# Fitting a helical minibinder to a receiver domain

How does a small protein hold on to a surface that mixes greasy side chains, charged groups and exposed backbone? Covering the nonpolar parts releases water, but any polar group buried along the way needs a new partner. That is the problem posed by our site, a patch of helices and loops on a response regulator receiver domain-containing protein from Dyadobacter.

Here is the target: MNNNILLIDDDPDDHEIFEFALGLAYPTATCEHSYNCQDAAEKIKKRLFPLPENIFLDFNMPMMELPKCLFAIHEALGVDHADIVILTGFAKADLPNFNAFGVVKVISKPSTIELLAEEIQDVVGYKARA

And here is our starting minibinder, 68 residues long: SEALARELVAVEAERDRIRAAAAEAVAWIKREYPGRSPEEIRDLEEFLEEFAERMGEYRLERWLRDQQ

A model of the two together, with the target as the first chain:
Amino acid sequence: MNNNILLIDDDPDDHEIFEFALGLAYPTATCEHSYNCQDAAEKIKKRLFPLPENIFLDFNMPMMELPKCLFAIHEALGVDHADIVILTGFAKADLPNFNAFGVVKVISKPSTIELLAEEIQDVVGYKARA
Amino acid sequence: SEALARELVAVEAERDRIRAAAAEAVAWIKREYPGRSPEEIRDLEEFLEEFAERMGEYRLERWLRDQQ
């Protein structure tokens, strides 16, 4: 099973936290990191790493910019597919429904690494948990 | 062919779903940021229409690839 994950987050500390949580959830998974959507789209378009099955996007941009980010990712993927998951500090009820833009889930950032690992397991490996 | 005709209908339905979601997002932005200029809103609406068009194109291209 291919467990390639891309994290889009502009904070290097968040990358370390995510890597640790991912190691708890799926020690054999690979994770690529990008600091913003443009960087991520460039890397995907150039196929600089195996295409991710899941893209985690830390939402810390103005709402008007989120559709542009999602579009850039889809332009880079072209005919290929990845499940997009938004990580947010906001309550989920305040966001518009982005399912039609390819977002399969919105996760409120948990307060602990263990809770983050559980959220990653719920999204990435629900098919592989048996 | 009938399979192609059905897929073209599905492509347009996907575009319509994206357009509906785009309209909801724009309405949300207008409520939360009422000081946005009409030009900014129009530019976003135009961008989201392009998004819908391109997503439909990728769906059709994927379907055609899978037929070969």

Every structure and outcome we discuss is a computed prediction, plausible but untested by experiment.

The binder's first helix lies against target residues M63, M64, P96 and F101. A loop leads into its second helix, which runs past the target's P67, F71 and H74 and out to D80. Each mutant is made from the best design so far, the incumbent, and compared with it. Mutations always refer to the binder.

## Along the two helices

We begin with Y58H. Against the target, this form is predicted to perform on a par with the incumbent. The tyrosine, on the second helix, hydrogen-bonds to the target's E75 and rests against both E75 and G78. Histidine keeps the hydrogen bond and the G78 contact, so the packing on E75 looks dispensable. The starting design stays.

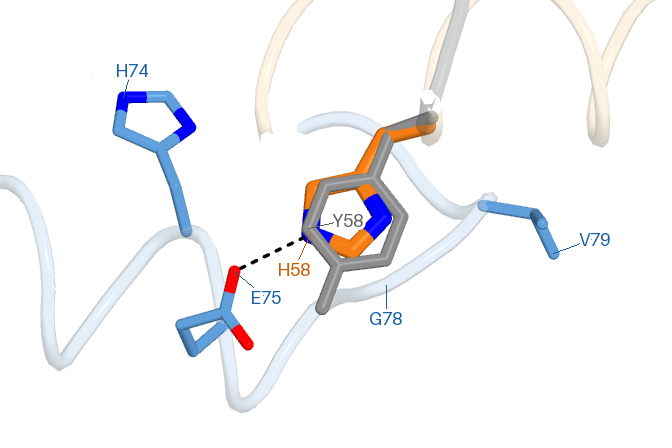
Y58H beside target residues E75 and G78, with the old side chain in gray, the new one in orange and the target's residues in blue. Here and below, any dashes link polar atoms that lie close in one sampled model; the text counts only contacts that most of the models share.

Next come A22Y and E24Y, which together presumably make the binder far inferior to the incumbent. Both positions are on the first helix and only graze the target. Y22 still just brushes the target's F101, while Y24 settles against its P96. Meanwhile, the binder's I18 loses contact with F101. That loss may contribute, but we cannot divide the blame between the mutations.

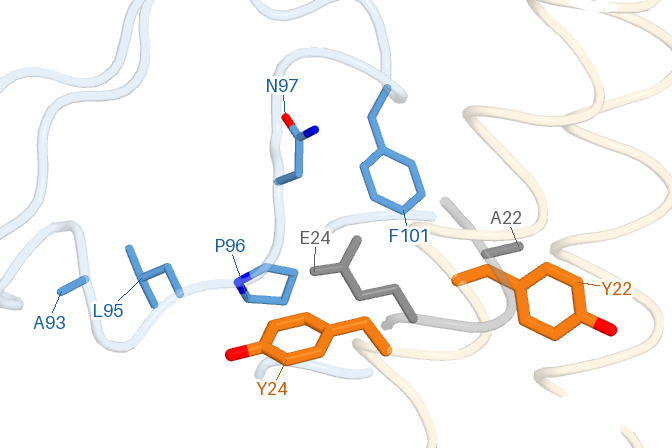
A22Y and E24Y near target residues P96, N97 and F101.

Incorporating L48I and E50H, both on the second helix, is expected to reduce affinity. L48 sits against the target's P67 and F101, whereas isoleucine finds no lasting contact. H50 only skims the target's F71, where glutamate packs. Contacts appear elsewhere, but the binder's I18 and A21 also let go of F101. Perhaps isoleucine branches too near the backbone, though this pair cannot establish that.

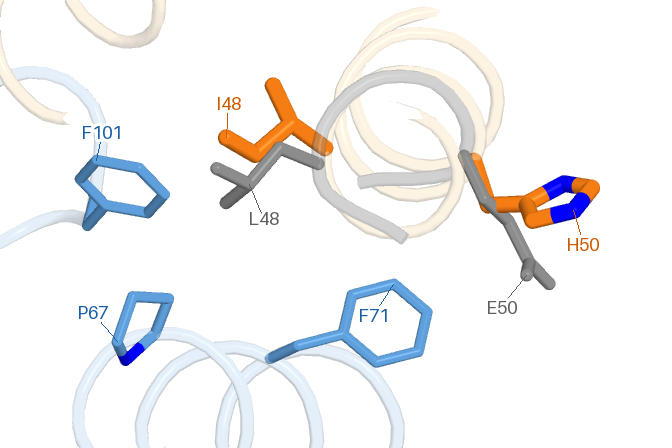
L48I and E50H with target residues P67, F71 and F101.

If E50W is made, the binder is predicted to bind worse. Tryptophan lies against the target's F71, as glutamate does, so the contacts leave the loss unexplained. Offering a big ring to an aromatic neighbor is evidently no guarantee of a gain.

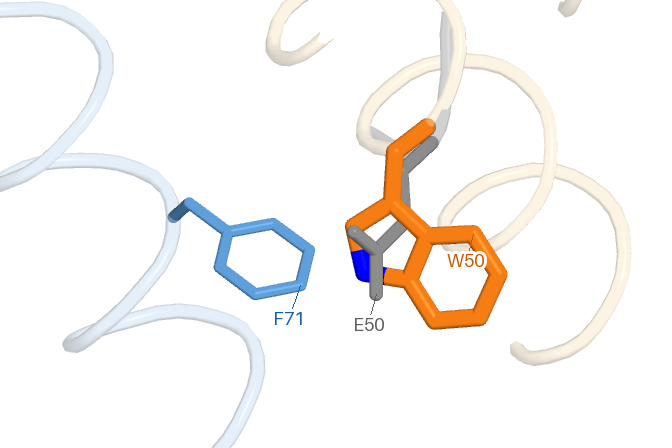
E50W next to target residue F71.

The mutant carrying F47D and R54N seems, as modelled, to bind far less strongly than the incumbent. On the second helix, F47 covers the target's K68 and F71, which aspartate hardly reaches. R54 leans on F71 and forms a salt bridge with the target's E75, while asparagine offers only a hydrogen bond to E75. The binder's F51 also loses the target's L70. Both mutations uncover F71, a plausible shared cost.

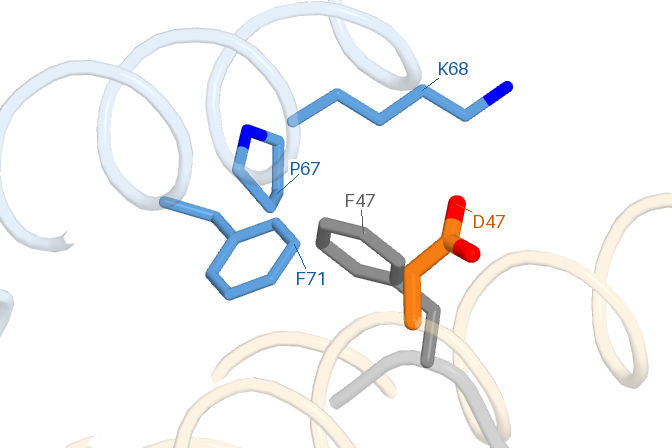
F47D with target residues P67, K68 and F71.

For F51Q, the computed result is a large loss in affinity. F51 reaches from the second helix into a cluster formed by the target's L70, F71, H74 and F101. With glutamine, the binder cannot be placed reliably, so we have no new contacts to read. The likely lesson is that a polar amide cannot replace a ring in this largely nonpolar cluster.

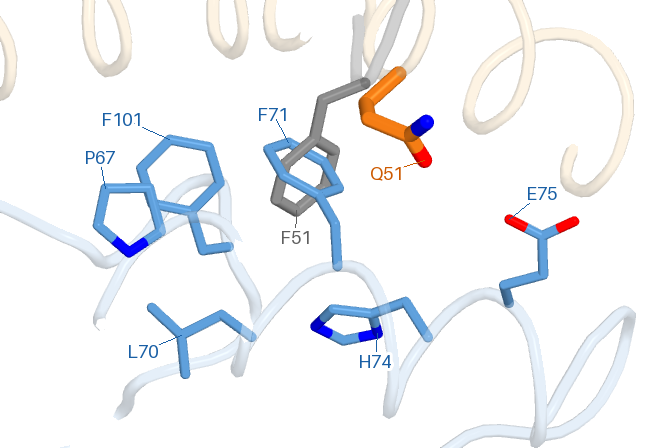
F51Q among target residues L70, F71, H74 and F101.

Now take E50Y with Y58L. This form is predicted to perform better than the incumbent. Y50 keeps the contact with the target's F71, and L58 stays on G78 while giving up E75, hydrogen bond included. Nearby, the binder's F51 gains packing against the target's P67, and its R54 against E75. The helix may seat more snugly, but neither mutation is tested alone, so the credit belongs to the pair. We carry both forward.

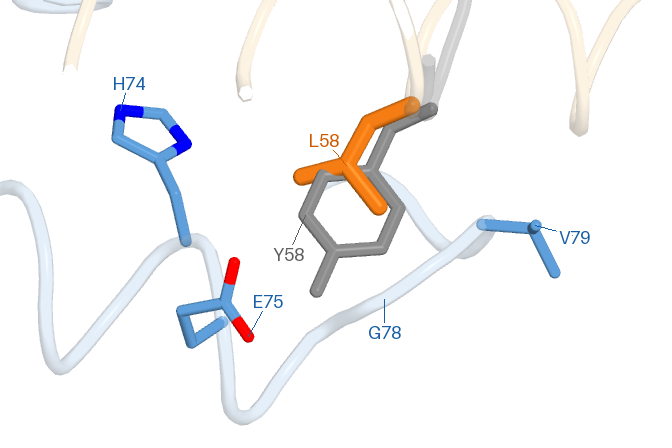
Y58L with target residues H74, E75, G78 and V79.

On that background, F51L with M55Q presumably makes the binder far inferior. In the incumbent, F51 fills its cluster and M55, a turn along, touches the target's H74. The mutant has no dependable bound arrangement. Since leucine is nonpolar, greasiness alone may be insufficient at position 51, although M55Q could also be responsible.

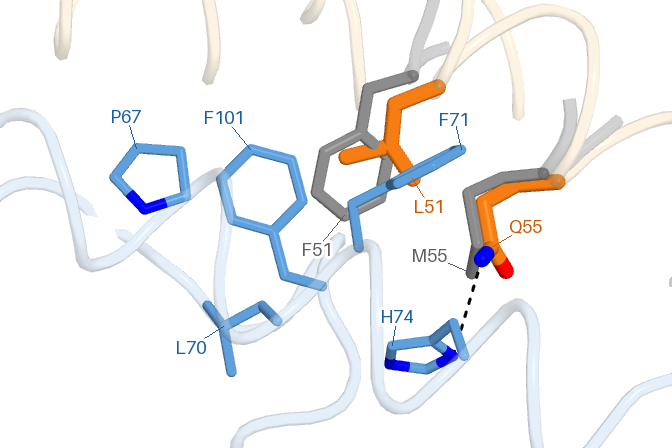
F51L and M55Q with target residues P67, L70, F71, H74 and F101.

Incorporating E24S and M55T is expected to reduce affinity sharply. E24 only brushes the target's N97, while M55 rests on H74, and neither replacement holds a steady contact. The binder's F51 also slips off the target's P67. Losing methionine's reach is the more tempting explanation, but again two things change at once.

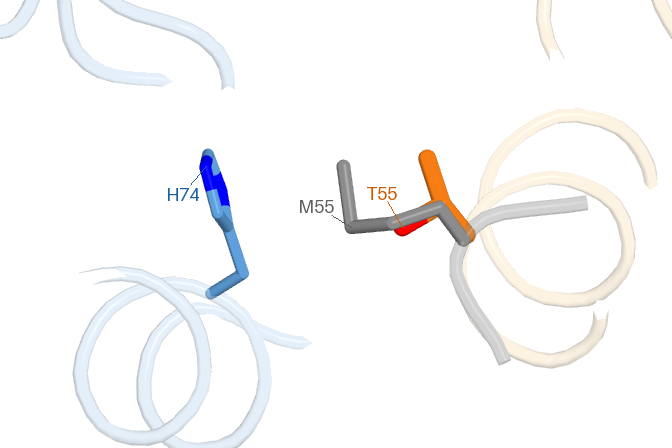
M55T beside target residue H74.

If we make L48W, the predicted binding is worse. Tryptophan retains leucine's partners, the target's P67 and F101, and the binder's L58 and R62 even add contacts farther along. Those contacts do not explain the decline. The space may simply suit leucine's shape.

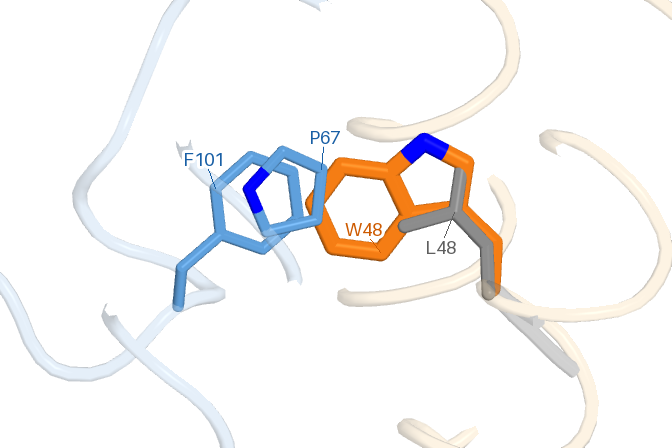
L48W with target residues P67 and F101.

## The connecting loop and the far end of the second helix

It seems from the prediction that the Y33E mutant binds more strongly than the incumbent. Y33, in the binder's loop, has no stable partner on the target. Glutamate hydrogen-bonds to the backbone of the target's M63, and a carboxylate is a good acceptor for an exposed backbone NH. Y33E joins E50Y and Y58L in the incumbent.

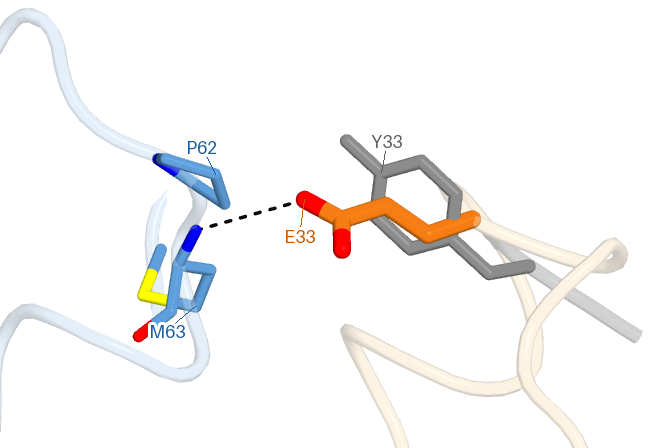
Y33E near target residues P62 and M63.

For R62F, the computed verdict is a large loss in affinity. Near the end of the second helix, R62 hydrogen-bonds to the backbone of the target's G78 and lies against V79. Phenylalanine keeps only the V79 packing. The binder's R65 also loses its packing and backbone hydrogen bond at V79, and F51 loses the target's P67. The disturbance appears to spread beyond the mutated position.

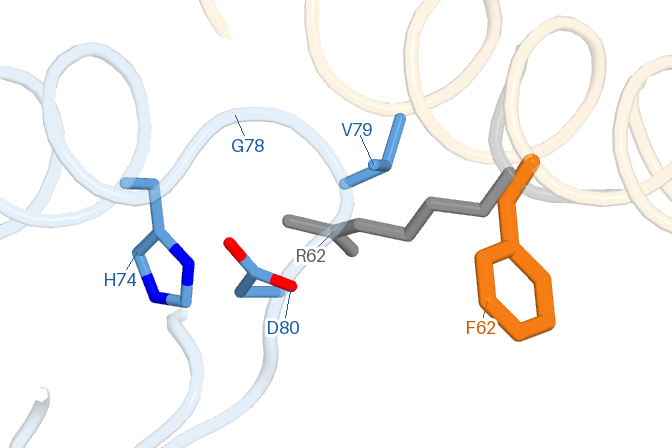
R62F with target residues G78, V79 and D80.

Back in the loop, the E33D form is predicted to perform on a par with the incumbent. The shorter aspartate loses the hydrogen bond to the target's M63 and makes no consistent contact. So that bond alone probably does not explain the gain from Y33E. Negative charge, or the removal of tyrosine, may matter too. We keep E33.

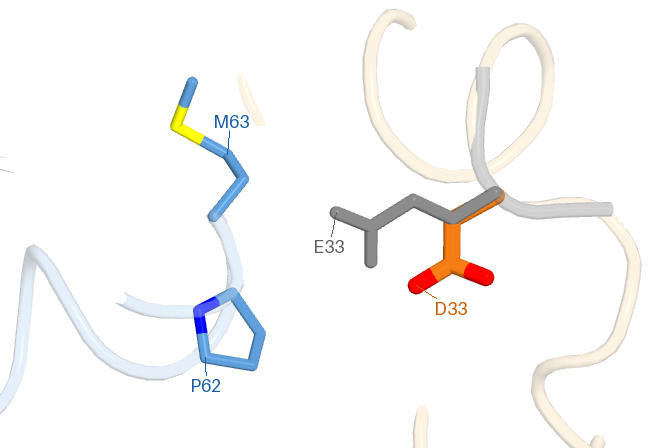
E33D near target residues P62 and M63.

I29T, on the first helix just before the loop, presumably makes the binder inferior to the incumbent. Isoleucine nestles against the target's M63 and M64, and threonine scarcely meets either. A smaller, more polar side chain probably leaves these greasy methionines less well covered.

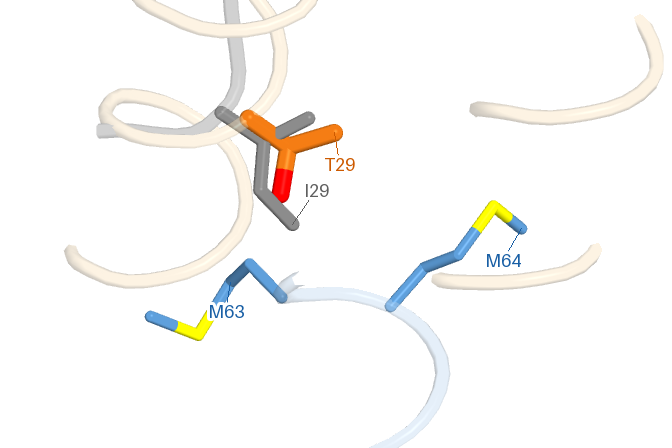
I29T beside target residues M63 and M64.

Incorporating R62V is expected to leave affinity about unchanged. Valine keeps the packing on the target's V79 without the hydrogen bond to G78, and the binder's R65 loses its salt bridge to the target's D80. Recall that phenylalanine drops the same G78 bond and fares far worse. Its trouble is therefore more likely the bulky, rigid ring than the missing arginine. R62 stays.

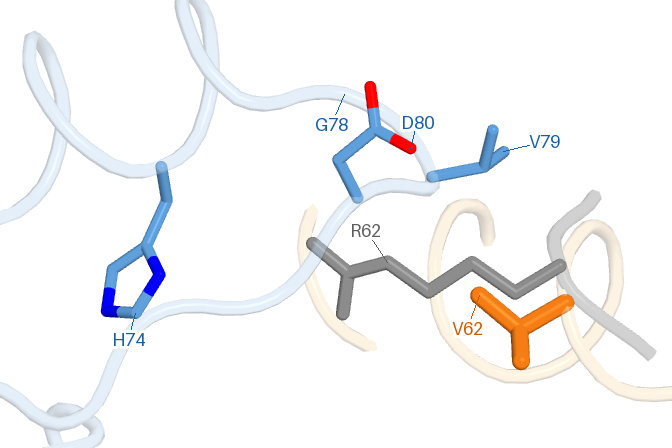
R62V with target residues G78, V79 and D80.

## Around the target's methionines

If R36H is made, the binder is predicted to bind better. This loop position rests on the target's M64 with either side chain, so the contacts give no clear reason. A compact, mostly neutral ring may suit methionine better than a long, charged chain does. R36H enters the incumbent.

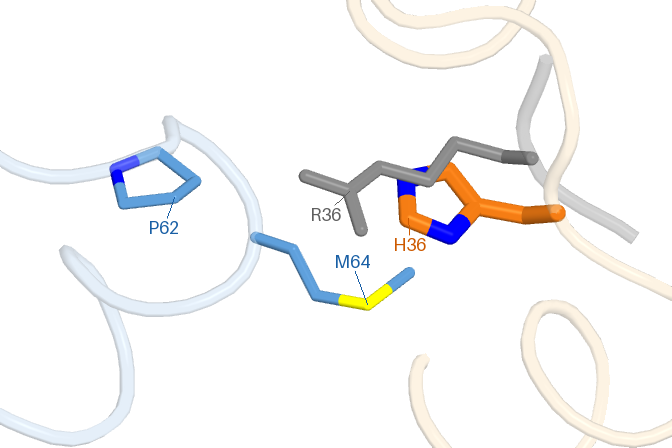
R36H with target residues P62 and M64.

The mutant with I29F and L44F seems, as modelled, to bind less strongly than the incumbent. F29 still touches the target's M63 and M64, while F44, on the second helix, keeps M64 and adds P67. However, the binder's H36 loses its contact with M64. Together, the larger rings may crowd that methionine.

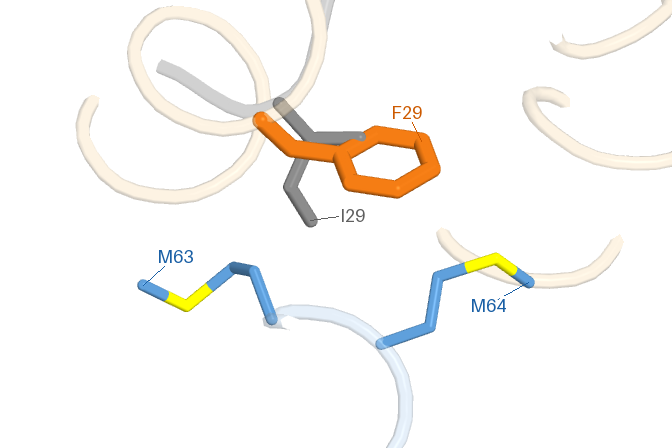
I29F beside target residues M63 and M64.

## The whole interface

Our best design carries Y33E, R36H, E50Y and Y58L. It is predicted to bind far better than the starting design, and its interface is modelled with confidence.

Here is its sequence: SEALARELVAVEAERDRIRAAAAEAVAWIKREEPGHSPEEIRDLEEFLEYFAERMGELRLERWLRDQQ

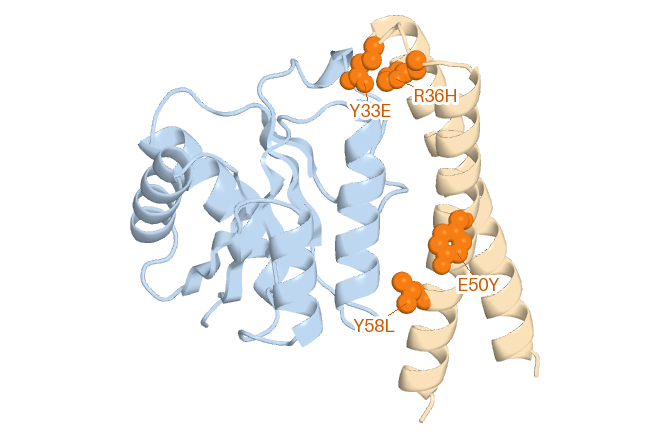
The final complex, with the target in pale blue, the binder in pale orange and the side chains that differ from the start as orange spheres.

So what does this target want? The predictions favor a nonpolar center, with the binder's F51 among the target's P67, L70, F71, H74 and F101. They favor leucine at position 48 and, on evidence from paired mutations, keeping the ring of F47, the long positive side chain of R54 and the reach of M55. Tyrosine at 50 and leucine at 58 are favored together.

Around the target's methionines, the predictions favor a nonpolar isoleucine at binder position 29, an acidic residue at 33 and histidine at 36. At position 62, either arginine or valine serves.

They disfavor small or polar replacements in the center, and they repeatedly disfavor added bulk: tryptophan at 48 or 50, phenylalanine at 62, and paired aromatics at 22 and 24 or at 29 and 44. The binder they favor covers the target's nonpolar patches with side chains sized to fit, leaving the neighboring contacts in place.